# Mutating a helical minibinder against a staphylococcal DUF4888 protein

The target is a DUF4888 domain-containing protein from Staphylococcus.

Target sequence: MNKKMLSKVLVASALVLTTLGSGVHSSYLGLDTHKVVKTAKAEENLSKNDVWKGIRSSLTLSNIINGNGYENIKVSYLDKKGQLIQFASTANHDTFPDESKNYSKLTQIEIEKTNIPSEDFNTRLNANKTWNTFTQKLKDAGLLKNGQKVTIQATNTTTSTTNSITGRVGETLNDKNADPLVKRFINKITIE

Starting binder: SEPEELSPESQELFDDFKRRIDRFERRVKGGGSEQDKQNLEQMKKNYDEYRKMELEAERRAAQ

Structure prediction before any mutation:
Amino acid sequence: MNKKMLSKVLVASALVLTTLGSGVHSSYLGLDTHKVVKTAKAEENLSKNDVWKGIRSSLTLSNIINGNGYENIKVSYLDKKGQLIQFASTANHDTFPDESKNYSKLTQIEIEKTNIPSEDFNTRLNANKTWNTFTQKLKDAGLLKNGQKVTIQATNTTTSTTNSITGRVGETLNDKNADPLVKRFINKITIE
Amino acid sequence: SEPEELSPESQELFDDFKRRIDRFERRVKGGGSEQDKQNLEQMKKNYDEYRKMELEAERRAAQ
């Protein structure tokens, strides 16, 4: 989908410029009108593919996943009306048909893994580093905002043992008492 | 074909990702399915794409 999304914005900008005429009046009137009109632009630019790419890259670079077809990822987010939207695919899936939603807030990522490589089976991740890397990359993708709470959870279903780390986006997490996250057990990430 | 350098922290993340791709490639060559071959190709594309995104992000932050 290589449509001219920016061209649509430019056309609207050109209409405003032509109508107002004067640089002084048009600049400052556009500033106030621009602030009011601009409230929805950033949210309208996040397609399902933007969300998916941001999630996959963040999970991969933080080493939570490897990015292959044995890693099933389920994404939950709220639209601008507060309705829960969910979609899922394997971590090697590239693109969805571009059916843009009114993305508002990511709420949950669930991970199920099969066919765990032997070299990953006992891999333990530094919890602070994993959390800091993941949330920074996800924030860079536009999917998190400062102040949100993010919990990364690892659950051993055989022992019913859960380990987690929680922090607030925008603050470097350095919990000296944090236990490592066992990579193959990381199964849920919650955003509040 | 990447003349720009990533920060040391980012380079470490991408070196680690490349090592994971290399391990998966050895598994695929040792008896992978057609799906495994497609997964490997996608992982390689992801590496290039994510690295490009990171270089652009680091360039923007330096301005």

All structures and outcomes here are unverified computed predictions, not measurements.

## Along the first helix

The first trial is Leu13→Gln, where the binder's leucine packs on target Thr133. The predicted effect on binding is neutral, so the parent sequence stays. Glutamine still touches Thr133 and adds a hydrogen bond to target Lys137, perhaps offsetting the loss of a hydrophobic side chain.

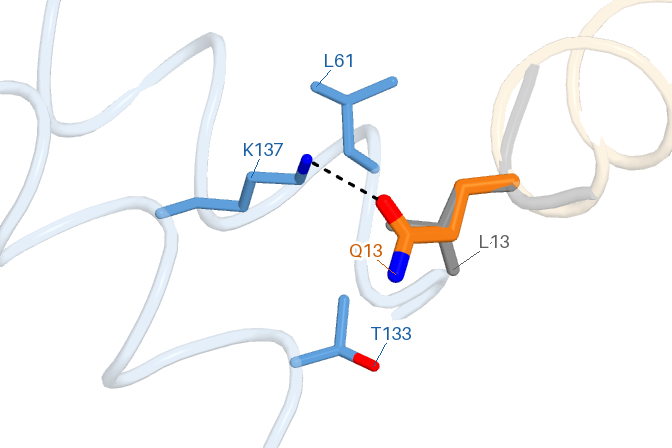
Leu13→Gln beside target Leu61, Thr133 and Lys137, with the old side chain overlaid in gray, the new one orange and target residues blue. The close-ups each come from a single predicted structure, whose polar contacts are dashed; the text goes by what most predictions agree on, which may be fewer bonds.

Next is Arg20→Lys. The arginine hydrogen-bonds to target Asn63 and Asn66 and to the backbone of Thr60 and Ile65. After this mutation, the binder is predicted to bind more loosely, and arginine stays. Lysine keeps three of these partners but loses Thr60, probably because one amine cannot span what a branched guanidinium group can.

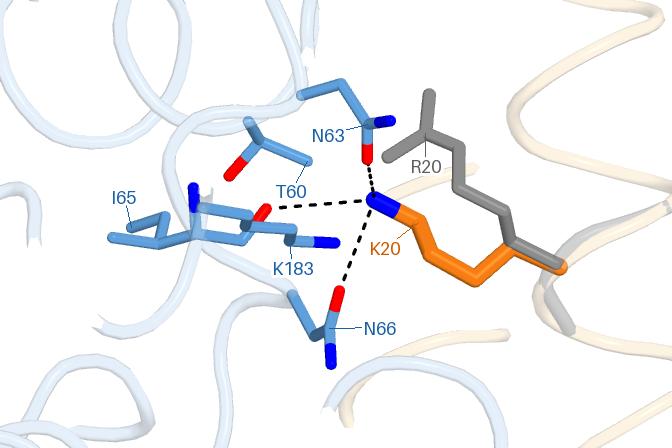
Arg20→Lys, overlaid near target Thr60, Asn63, Ile65 and Asn66.

## Around target Tyr70 and Asp94

Asp22→Glu and Gln35→Arg come together. Asp22, on the first helix, has no steady contact, while Gln35, on the second, grazes target Gly69. This variant is expected to bind better and becomes the parent sequence. Glu22 makes no lasting contact either, but Arg35 lies against target Tyr70 and Asn115. Its longer reach is a plausible cause, though neither mutation is tested alone.

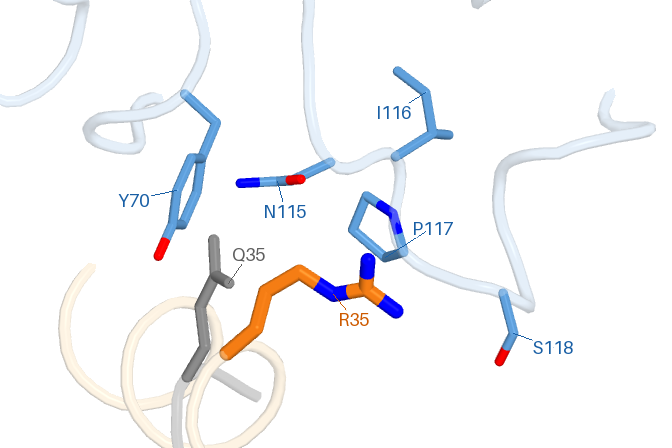
Gln35→Arg, overlaid near target Tyr70 and Asn115.

Glu49→Tyr replaces a second-helix residue that forms a salt bridge with target Arg56 but sits near the like-charged Asp94. Modelled binding rises, and the mutation is carried forward. Tyrosine packs on target Leu20, and as the binder shifts, its Phe24 reaches target Asp120 and its Gln38 bonds to target Tyr70. Relieving repulsion and adding a ring may outweigh the lost salt bridge.

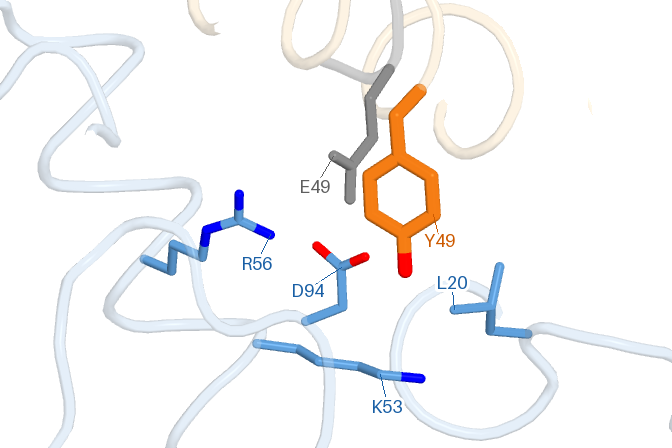
Glu49→Tyr with target Leu20, Lys53, Arg56 and Asp94.

## The first helix and the C-terminal end

The next trial pairs Phe24→Gln with Arg27→Lys. Phe24 covers target Pro117, Glu119 and Asp120, and Arg27 forms a salt bridge with Glu119. Predicted binding moves sharply downward, and both are discarded. Gln24 only brushes the patch, and Lys27 touches Glu119 without the salt bridge. Either loss could be responsible.

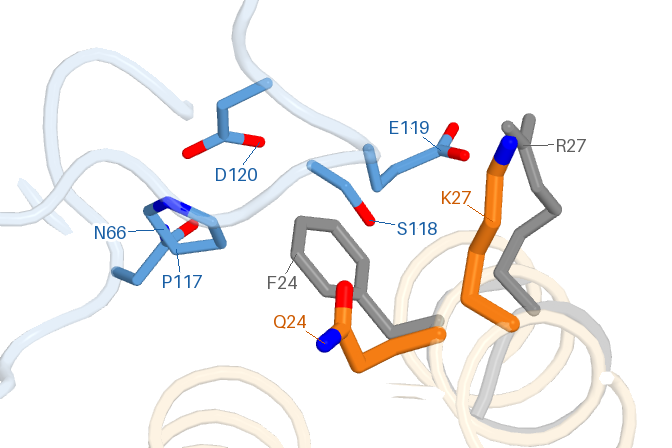
Phe24→Gln and Arg27→Lys with target Pro117, Glu119 and Asp120.

Leu13→Met revisits a leucine that now only skims target Thr133 and Lys137. The binder is expected to bind much more loosely, so leucine stays. Methionine packs on target Leu61 and Lys137, but binder Asp16 loses its salt bridge to target Lys129, and binder Phe24 leaves target Pro117 and Glu119. Since glutamine was tolerated earlier, the cost may lie in this particular shift.

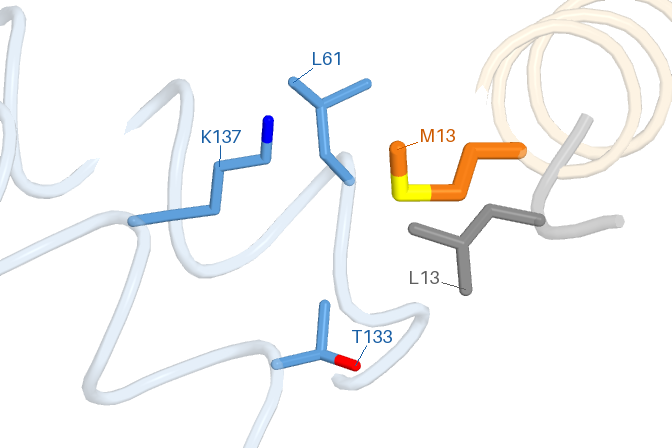
Leu13→Met with target Leu61, Thr133 and Lys137.

Arg60→Ala shortens a residue near the binder's C-terminus that lightly touches target Leu15 and Thr19. The variant is predicted to bind far worse and is dropped. Alanine makes no steady contact, and the Phe24 and Gln38 contacts gained with Tyr49 disappear. The arginine's own faint contacts do not explain so large an effect.

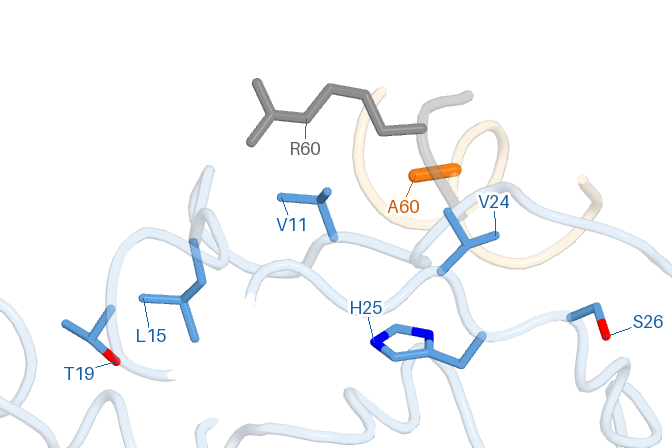
Arg60→Ala with target Leu15 and Thr19.

Arg20→Lys is tried on the current parent sequence, where arginine bonds to target Asn63 and the Thr60 backbone and also packs on Asn63. Modelled binding drops steeply, and the mutation is set aside. Lysine keeps only the Asn63 hydrogen bond and still sits near the like-charged target Lys183. Positive charge alone appears insufficient.

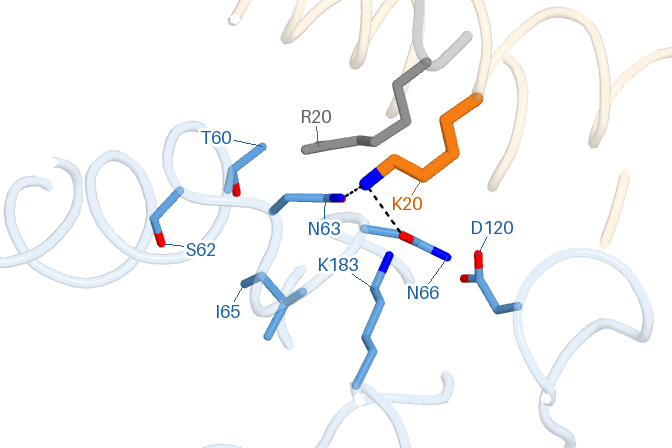
Arg20→Lys with target Thr60, Asn63 and Lys183.

Arg20→Gln puts a neutral amide in place of that same link to target Thr60 and Asn63. The predicted direction is strongly downward, so arginine stays. The binder adopts a different pose, with glutamine bonding to and packing on target Asn66. Removing the repulsion from target Lys183 seemingly cannot repay the loss of arginine's reach and bonds.

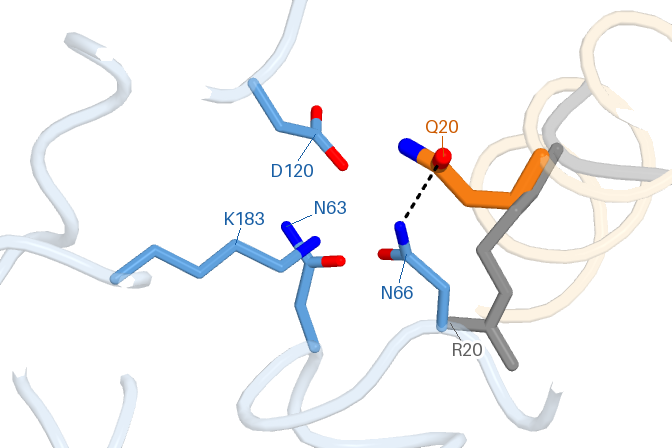
Arg20→Gln, overlaid near target Asn63, Asn66 and Lys183.

## The second helix and its neighbours

Phe14→Gln and Met53→Leu alter one residue on each helix. Phe14 rests on target Leu61, and Met53 on target Leu20. After both mutations, the binder is expected to bind about as before, and the parent sequence is kept. In a different pose, Gln14 grazes target Leu61 and Leu53 grazes target Ser57. The contacts do not explain why thinner packing costs nothing.

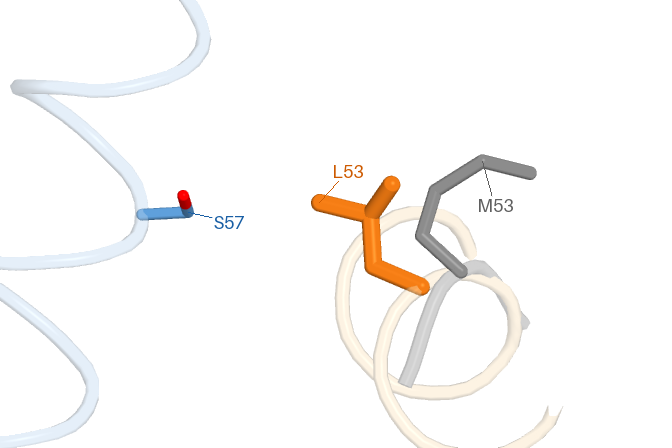
Met53→Leu, overlaid near target Ser57.

Asp36→Glu lengthens a side chain that hydrogen-bonds to both the backbone and side chain of target Ser118. The variant is predicted to bind much worse and is not kept. Glutamate retains both bonds and packs on target Pro117, but binder Gln38 loses target Tyr70, and binder Asn39 loses its bond to target Asn66 and its packing on Pro117. The extra methylene may push these neighbours out of place.

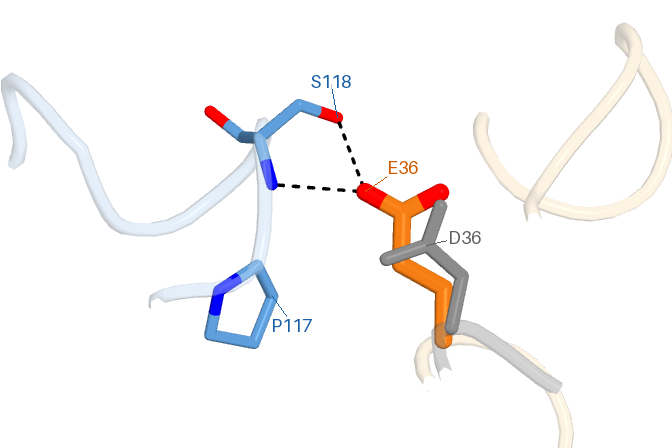
Asp36→Glu with target Pro117 and Ser118.

Asn39→Lys changes a residue that bonds to target Asn66 and Asn68 and packs on Asn66 and Pro117. Modelled binding falls, so asparagine stays. Lysine stretches past target Asn68 and Tyr70 to bond with Asn115, which binder Arg35 no longer touches. A short amide seems better matched to this loop.

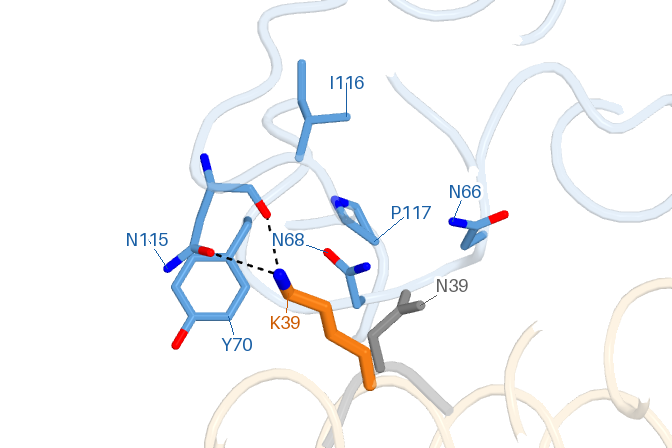
Asn39→Lys with target Asn66, Asn68, Tyr70 and Asn115.

Arg20→Phe is combined with Lys45→Glu. Arg20 bonds to target Thr60 and Asn63, while Lys45 has no steady partner. Predicted binding goes far downward, and neither is kept. No reliable pose emerges, so new contacts cannot be read. A ring unable to donate hydrogen bonds fits the other losses at position 20, but Glu45 may contribute.

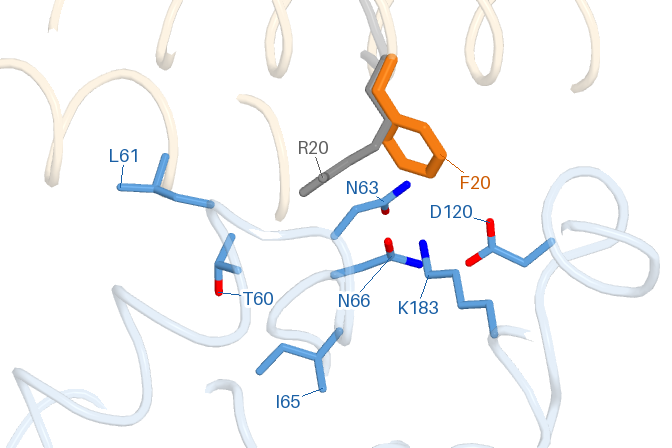
Arg20→Phe, laid onto the parent sequence's pose near target Thr60 and Asn63.

Asn39→Leu comes with Tyr50→Arg. Asn39 bonds to target Asn66 and Asn68, while Tyr50 bonds to target Arg56 and lies across Arg56, Ser57 and Thr60. The binder is predicted to bind far more loosely, and the pair is discarded. Leu39 packs on target Asn68, Tyr70 and Pro117 without hydrogen bonds. Arg50 retains only the Ser57 contact and brings positive charge close to target Arg56. Both changes could hurt.

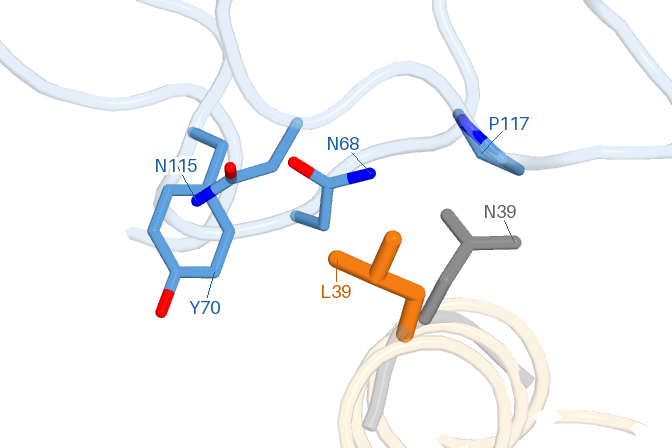
Asn39→Leu, overlaid near target Asn68, Tyr70 and Pro117.

Met53→Gln places a polar group where methionine packs on target Leu20. This variant is expected to bind worse, so methionine stays. The pose changes, leaving glutamine in faint contact with target Lys8. Position 53 may prefer a nonpolar side chain, consistent with the neutral result for the pair containing leucine.

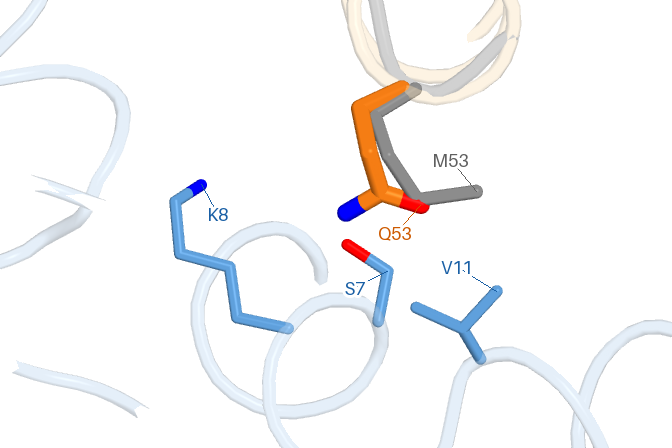
Met53→Gln, overlaid near target Ser7, Lys8 and Val11.

Asp36→Gln exchanges the partner of target Ser118 for a longer, neutral residue. Computed binding drops heavily, and aspartate stays. Glutamine bonds to target Glu119 instead, and binder Arg27 loses its salt bridge to that residue. Together with the glutamate result, this suggests that aspartate's short length matters.

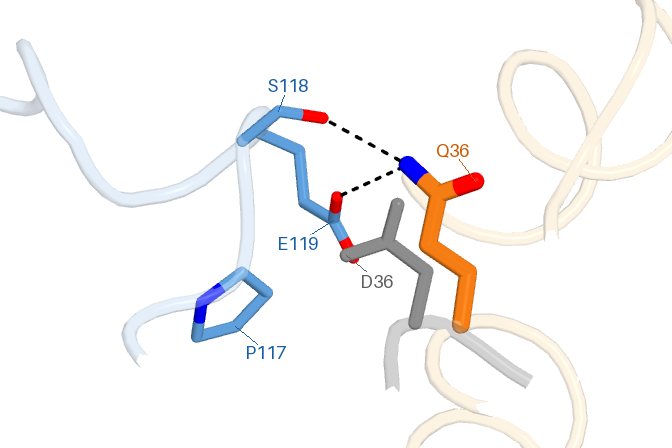
Asp36→Gln with target Pro117, Ser118 and Glu119.

Tyr50→Phe removes the hydroxyl from a residue that bonds to target Arg56 and packs on Arg56, Ser57 and Thr60. Predicted binding moves upward, making this the parent sequence. Phenylalanine keeps all three packing contacts, while binder Arg27 gains a bond to target Ser118 and binder Met53 settles on target Lys53. The ring appears to be what counts, and the hydroxyl's bond may not have repaid the cost of shedding water.

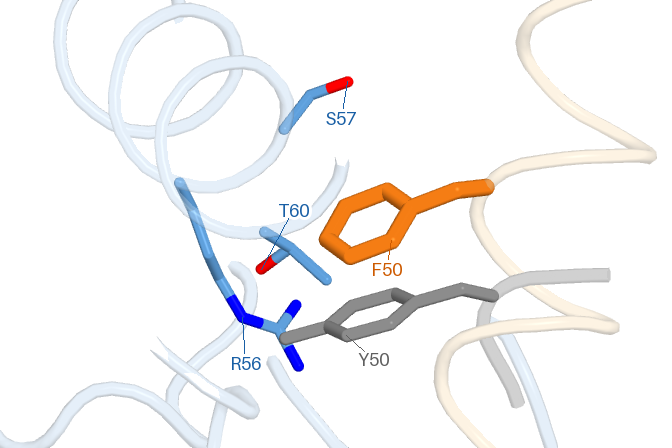
Tyr50→Phe with target Arg56, Ser57 and Thr60.

## What the target wants from a binder

The best design carries Asp22→Glu, Gln35→Arg, Glu49→Tyr and Tyr50→Phe. It is predicted to bind far better than the start, with a confidently modelled interface.

Final binder: SEPEELSPESQELFDDFKRRIERFERRVKGGGSERDKQNLEQMKKNYDYFRKMELEAERRAAQ

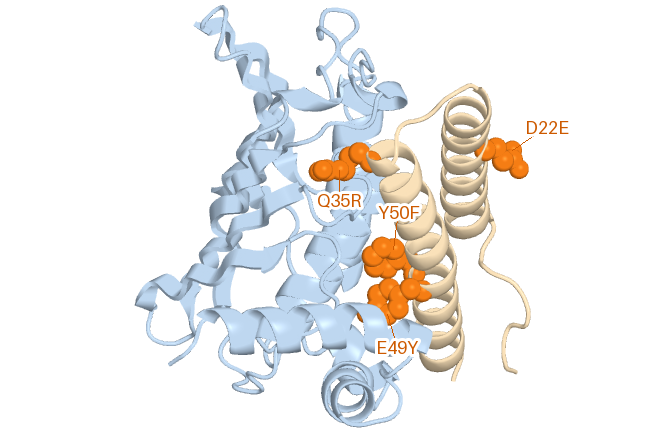
The final complex, with the target pale blue, the binder pale orange and the mutated side chains as orange spheres.

On the binder's first helix, the predictions favor arginine at 20, whose branched tip bonds to target Asn63 and the backbone of Thr60 and Ile65. They also favor the ring of Phe24 and the charge of Arg27 against the target's Pro117–Asp120 stretch, though these two were only changed together.

On the second helix, they favor short polar residues: Asp36 for target Ser118, and Asn39 for target Asn66 and Asn68. The long Arg35 against target Asn115 probably helps. Aromatic rings suit positions 49 and 50, with Tyr49 ending up on target Asp94 and Phe50 across target Arg56, Ser57 and Thr60. Position 53 appears best left nonpolar.

The predictions argue against replacing Arg20, lengthening residue 36 or 39, and probably against placing like charges beside target Arg56 or Asp94. Even lightly engaged positions need care, since methionine at 13 and alanine at 60 each bring large predicted losses. A new contact seems worth having only when the rest of the interface can keep its hold.